Changing a minibinder against a cyanobacterial protein phosphatase

The target is a protein phosphatase from Cyanobacteriota, possibly just one domain of it.

Target sequence: MGGNRSGQTVPPVPATSPAPIPPAPAAIEPPLAPPEPIEQNLWWVVPGRLGGVRKPTAAELPTLQQAGIGALVSLTDDPGNLDLYAAVGIPHLWLPVSGGTAPTREQLAAFGEFVLAENAADHGVAVHCSSGRRRTGTFLAAWLVCKGSSAEAAIAAVEAANPAVELREAQIAFLHELAASR

Starting binder sequence: QKTKQEKATEHILAEYIKKEEGISYEEAEKELEKLFKNPRKLEEYFMTDPGMYALLKAYLKSR

Computed backbone of the complex, before any changes:
């Protein structure tokens, strides 16, 4: 029989609470609600070192840092978040990619160098696009291919880490081409 | 029934999703329908684009 006593006085909870309030009738759902905390959106292909996340707000940046993200890669066409990252002093790399498309080899080379450098400084790296799904998943899968994974294994790993990733045909073709050219 | 203005706004929101996700317009419409059923995800998706977020809030207020 486990007691909750720790030498701190806590008012006893009555053994018979008042009847629980019935759930409210199905009320009109508010049209907007606070987002899920961003650390619950963060997902990893290499724990503590490399992952993906949705596009953060300024207010969410300290939370990402507390979750181990010390560096960011932005894939959006819009550079609008770069000023936020610079103001906080978070190392970041901007590699703009249009939605549904694949990175260039030059972008992958820059990405790999950035991940290596930031990991050496003990920073986890998070990649984001708009939603942190398709373009983000493509870059993370491409990184795994560059480390020796087959395209099939890399895609499977990214999809296992985030089932919401739904790579487009051009992105899948790119990963197979990348793997064949290694 | 949706007004002409509501349909026009929904089109703009779906075109934004189409562009950002690289999916068809029809797929973007289905994504938008899912977002409207989930207030947290709706907020989450649009809150980081001030123009789209303002448009979304005006649309929701007019309904």
């Amino acid at each position: 029989m486990g007691g909750n006593r720790s030498g701190q006085t806590v008012p006893p909870v009555p053994a018979t609470s008042p009847a629980p309030i019935p759930p409210a009738p199905a009320a009109i759902e508010p049209p907007l609600a606070p987002p899920e905390p961003i650390e619950q959106n963060l997902w990893w292909v290499v724990p503590g070192r490399l992952g993906g996340v949705r596009k953060p707000t300024a207010a969410e940046l300290p939370t990402l840092q507390q979750a181990g993200i010390g560096a960011l890669v932005s894939l959006t066409d819009d550079p609008g978040n770069l000023d936020l990252y610079a103001a906080v002093g978070i190392p970041h790399l901007w590699l703009p990619v249009s939605g549904g498309t694949a990175p260039t080899r030059e972008q992958l080379a820059a990405f790999g160098e950035f991940v290596l450098a930031e990991n050496a400084a003990d920073h986890g790296v998070a990649v984001h696009c708009s939603s942190g799904r398709r373009r983000t998943g493509t870059f993370l899968a491409a990184w795994l291919v560059c480390k020796g994974s087959s395209a099939e294994a890399a895609i499977a790993a990214v999809e296992a880490a985030n089932p919401a990733v739904e790579l487009r045909e051009a992105q899948i073709a790119f990963l197979h081409e990348l793997a064949a050219s290694r | 029934q949706k007004t002409k203005q509501e349909k026009a706004t929904e089109h703009i929101l779906a075109e934004y999703i189409k562009k950002e996700e690289g999916i068809s317009y029809e797929e973007a419409e289905k994504e938008l329908e899912k977002l409207f059923k989930n207030p947290r995800k709706l907020e989450e998706y649009f809150m980081t684009d001030p123009g789209m977020y303002a448009l979304l809030k005006a649309y929701l207020k007019s309904r």

Every structure and outcome here reflects how a prediction model sees the interface, and none comes from a lab measurement.

The first mutant makes the change Y16->E in the binder's first helix, and predicted binding is greatly reduced. The tyrosine only grazes the target's S130, yet with glutamate in its place the model cannot position the binder with confidence. So small a contact does not explain the result. The ring may instead help hold the binder's own helices together. The starting sequence remains the working design.

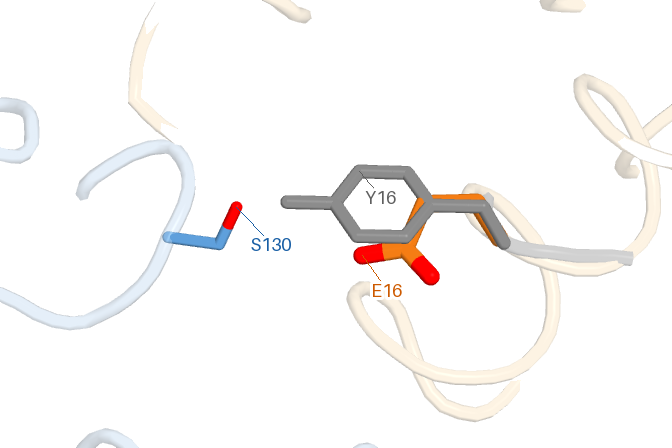
Y16->E near target S130, with the mutant laid onto the earlier pose, the old side chain in gray, the new one in orange and target residues in blue. Throughout, dashed lines are the polar contacts of just the one model drawn; the discussion ignores those that don't recur across predictions.

The next change is D49->E, in the loop after the binder's third helix. Predicted binding is improved. The aspartate sits near a like charge, the target's D78, with no salt bridge to compensate. Glutamate is still near D78 but also pairs with the target's K55, probably because its extra carbon gives it the reach. Elsewhere, binder K19 gains a salt bridge with target D77, and binder E44 gains a hydrogen bond to the backbone of target E36 while nearing that residue's negative charge. Binder T48 loses its backbone hydrogen bond to K55. This mutant becomes the working design.

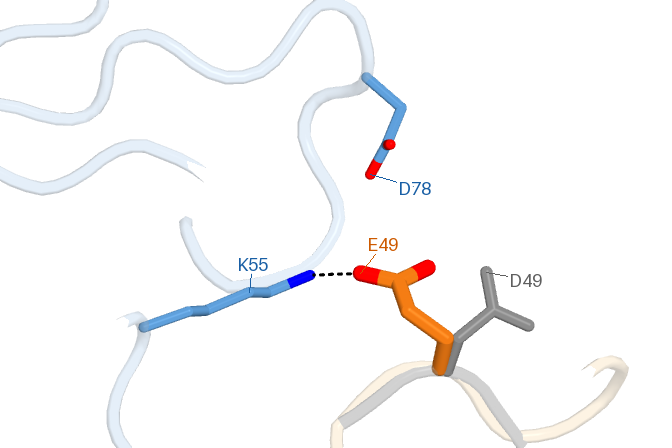
D49->E with the target's K55 and D78.

E31->D in the second helix and P39->L in the third are made together, and the pair is expected to reduce affinity sharply. In the working design, binder E31 forms salt bridges with the target's R133 and R134. Binder P39 rests against the target loop from P30 to A33 and shares a backbone hydrogen bond with A33. The mutant has no reliable placement. Aspartate may be too short for the arginines, or leucine may lose a backbone shape that proline enforces, but the two effects cannot be separated. Neither change is kept.

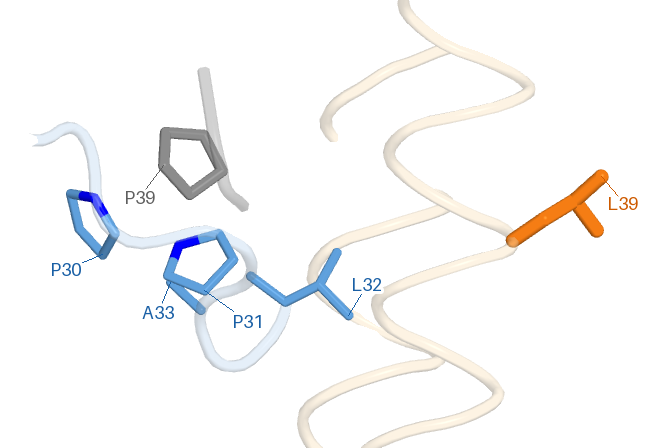
P39->L, overlaid on the earlier pose, beside target P30, P31, L32 and A33.

With F36->S, in the binder's second helix, predicted binding is reduced. Neither side chain makes lasting contact with the target, but the interface shifts. Binder E31 loses its salt bridge to target R134, and binder P39 comes away from target P30 and L32. New contacts, from binder K57 to target L32 and binder K61 to target E29, apparently do not make up for this. The phenylalanine may brace the residues that do touch the target, and it stays.

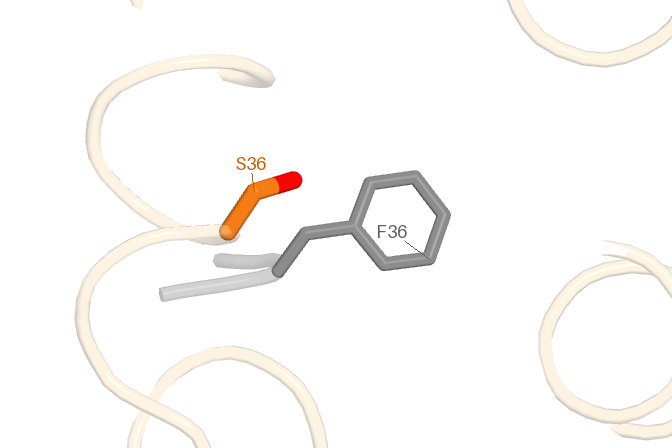
F36->S, with no target residue near enough to draw.

E27->K reverses a charge in the same helix and greatly reduces predicted binding. The glutamate forms a salt bridge with the target's R168, whereas the lysine mutant finds no convincing way to sit on the target. The likely reason is that an attraction has become a repulsion between two positive side chains. The working design keeps E27.

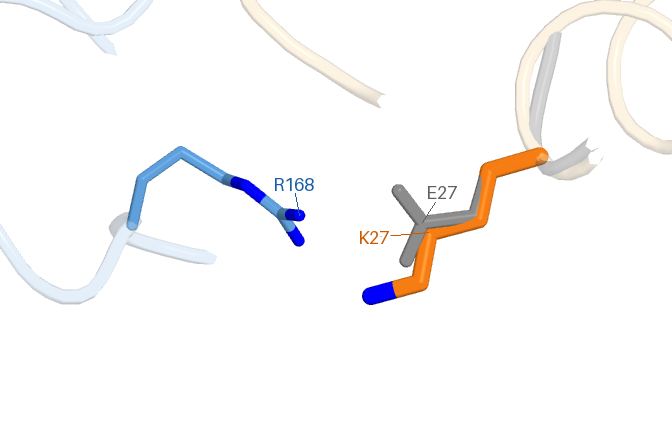
E27->K, superimposed on the earlier pose, with target R168.

Another mutant combines I23->D, in the loop after the first helix, with P39->N. Expected affinity is much reduced. Binder I23 normally lies against the target's R168, and P39 against the P30 to A33 loop, but after the changes the modelled complex is uncertain. An acid beside an arginine might look attractive, yet arginine also has a hydrocarbon stem that can suit a nonpolar neighbour. Losing that packing could matter, as could losing the proline. Both changes are dropped.

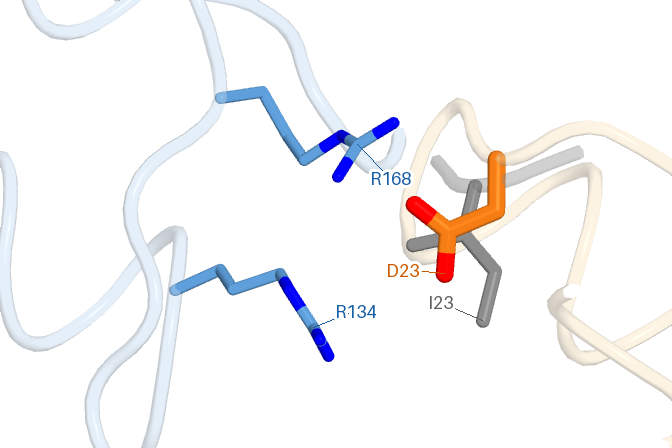
I23->D, placed on the earlier pose, with target R134 and R168.

L42->M in the third helix comes with Y53->G in the fourth, and predicted binding is reduced by a wide margin. Both binder positions face the target's L32. Methionine only brushes it where leucine rested against it, and glycine gives up the tyrosine's light touch. Binder P39 also loses its contact with target P30 and its hydrogen bond to A33, while binder E43 leaves A33. Glycine tends to destabilize helices and may loosen this whole region, though neither change is tested alone. The working design stays as it is.

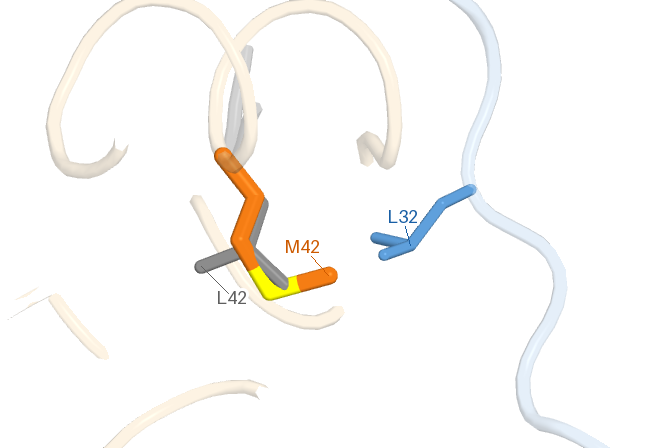
L42->M beside target L32, with the old binder laid onto the new pose.

Making E21->K in the first helix and E43->K in the third is expected to reduce affinity severely. Binder E21 hydrogen bonds to the target's S131 and pairs with R134, while binder E43 leans on target A33. With two lysines, the model settles on no trustworthy arrangement. A positive charge facing R134 is a plausible cause, although position 43 may contribute. The mutant is set aside.

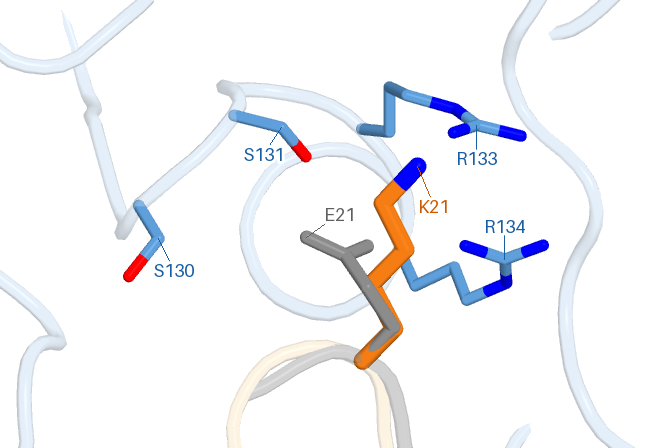
E21->K, overlaid on the earlier pose, with target S130, S131, R133 and R134.

Next come I23->R and E31->I, which together leave predicted binding far lower. The first puts a positive charge where the binder touched the target's R168, and the second removes the acid that paired with target R133 and R134. No dependable complex emerges. Both changes make the binder more positive opposite a cluster of arginines, which probably works against it. Neither is carried forward.

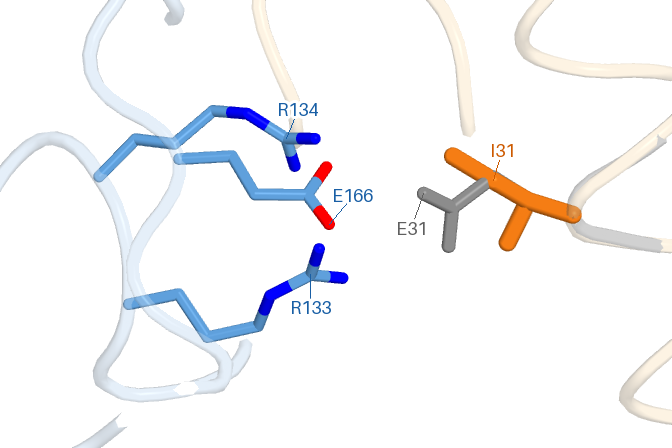
E31->I, set on the earlier pose, with target R133, R134 and E166.

For G22->Y, in the loop after the binder's first helix, predicted binding is strongly reduced. The glycine just skims the target's G99, G100 and R168, and the tyrosine mutant cannot be placed reliably. There may be no room for a ring here, or the turn may need backbone angles that only glycine adopts easily. G22 is retained.

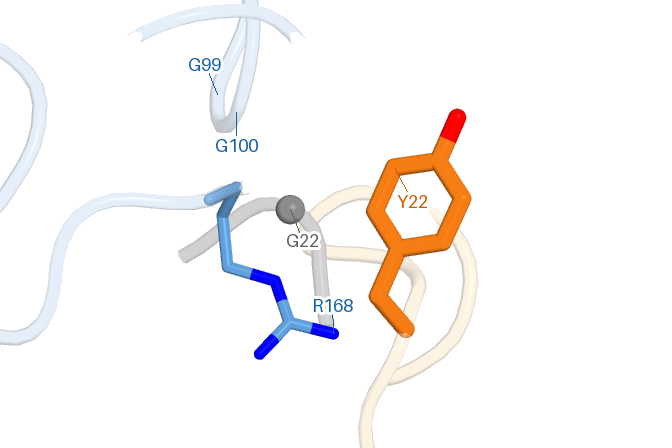
G22->Y, superimposed on the earlier pose, near target G99, G100 and R168.

L42->V leaves predicted binding essentially unchanged. Binder L42 sits against the target's L32, while the shorter valine makes only glancing contact with target P31 and L32. Binder E44 also moves away from the like charge of target E36. Close packing at position 42 therefore seems dispensable, which hints that Y53->G mattered more in the earlier pair, although valine is not methionine. With no clear gain, the working design keeps leucine.

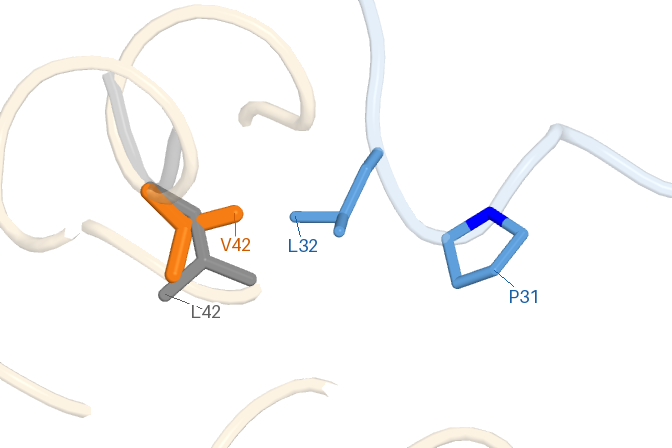
L42->V with the target's P31 and L32.

The change E20->Q, in the first helix, is expected to reduce affinity greatly. Glutamine preserves the packing against the target's S130 and the backbone hydrogen bond to target R135. It loses the salt bridge with R135 and the hydrogen bond to S130, and binder K19 no longer pairs with target D77. Because the two side chains are almost the same size, the result suggests that this position needs the charged carboxylate itself. E20 stays.

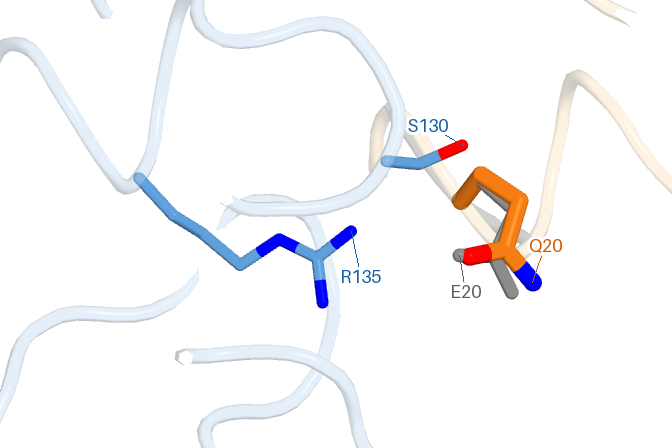
E20->Q with the target's S130 and R135.

When E31->I is paired with K37->N, also in the second helix, predicted binding is heavily reduced. Binder K37 has only a faint contact with the target's E29, whereas E31 holds salt bridges to target R133 and R134 that isoleucine cannot make. The mutant's position on the target is unresolved. Loss of the acid is the likelier cause, and it fits the other mutants at position 31, but each of them carries a second change. The working design is unaltered.

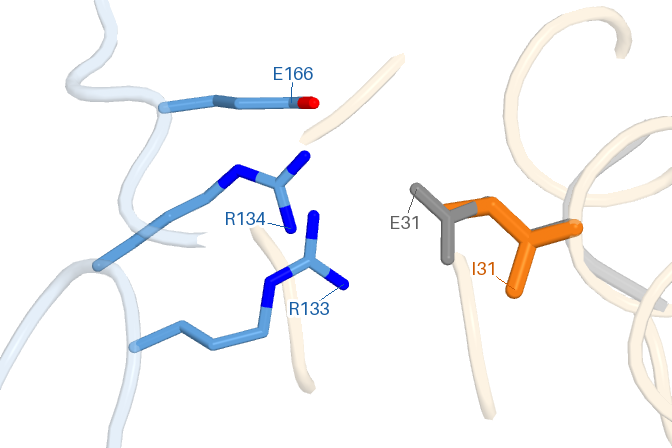
E31->I, laid over the earlier pose, beside target R133, R134 and E166.

E21->W and L56->F put aromatic rings into the first and fourth helices. Predicted binding is very much reduced. Binder E21 engages the target's S131 and R134, and binder L56 only just reaches target L32. With both replaced, the model offers no firm placement. Tryptophan is bulky and cannot form a salt bridge, so losing the acid may be the problem, as with lysine, though the phenylalanine cannot be ruled out. Both changes are discarded.

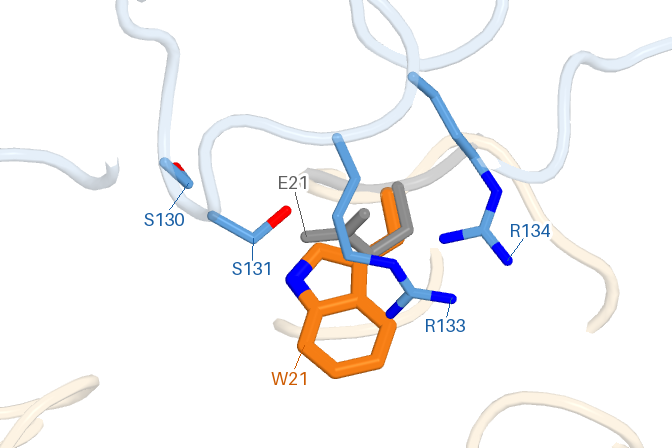
E21->W, placed on the earlier pose, with target S130, S131, R133 and R134.

E43->N in the third helix and M52->Q in the fourth are together expected to enhance affinity. Binder E43 simply lies against the target's A33, whereas asparagine hydrogen bonds to the backbone of A33 and nestles against target L32. Its amide can both donate and accept hydrogen bonds, which may suit an exposed loop backbone. Binder R40 also gains packing with target P35, and binder Y53 with target L32. Position 52 has no persistent target contact before or after, so the contacts point toward N43, but an indirect effect of Q52 remains possible. Both changes join the working design.

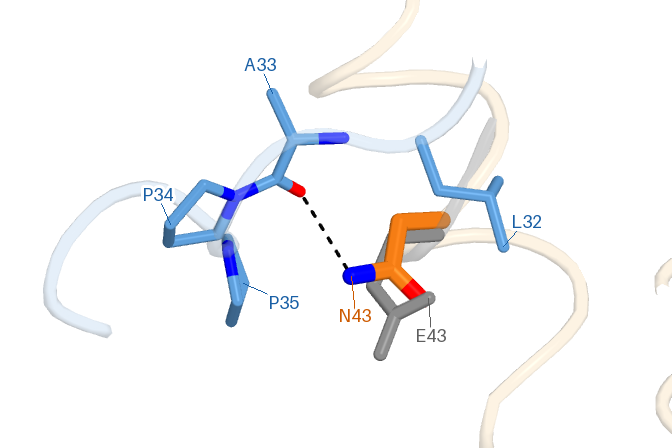
E43->N with the target's L32, A33, P34 and P35.

The best design overall carries D49->E, E43->N and M52->Q. Its predicted binding is greatly improved over the start, and its interface is modelled with confidence.

Final binder sequence: QKTKQEKATEHILAEYIKKEEGISYEEAEKELEKLFKNPRKLNEYFMTEPGQYALLKAYLKSR

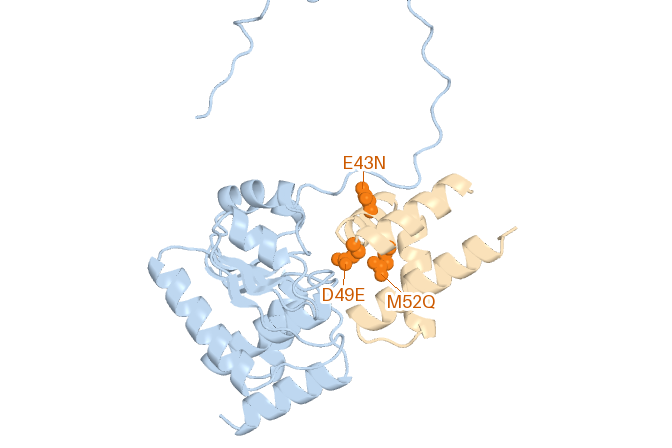
The whole final complex, with the target in pale blue, the binder in pale orange and the side chains that differ from the start as orange spheres.

The predictions favor a binder that meets this target's arginines with glutamates: E20 for target R135, E21 for R134, E27 for R168, and E31 for R133 and R134. The evidence is cleanest for E20 and E27, which are each changed alone. They also favor glutamate over aspartate at binder position 49, where it reaches target K55, and the best design pairs binder K19 with target D77.

Along the target's proline-rich loop, the favored contacts are nonpolar packing and hydrogen bonds to the backbone. Binder P39, L42, Y53 and L60 gather around target L32, while binder P39, R40, N43 and E44 bond to the loop's main chain. Position 42 tolerates valine. The predictions argue against neutralizing or reversing the acids that face the arginines, putting bulk at binder G22, or trading the binder's Y16 and F36 for smaller polar residues, even though those rings have little or no contact with the target.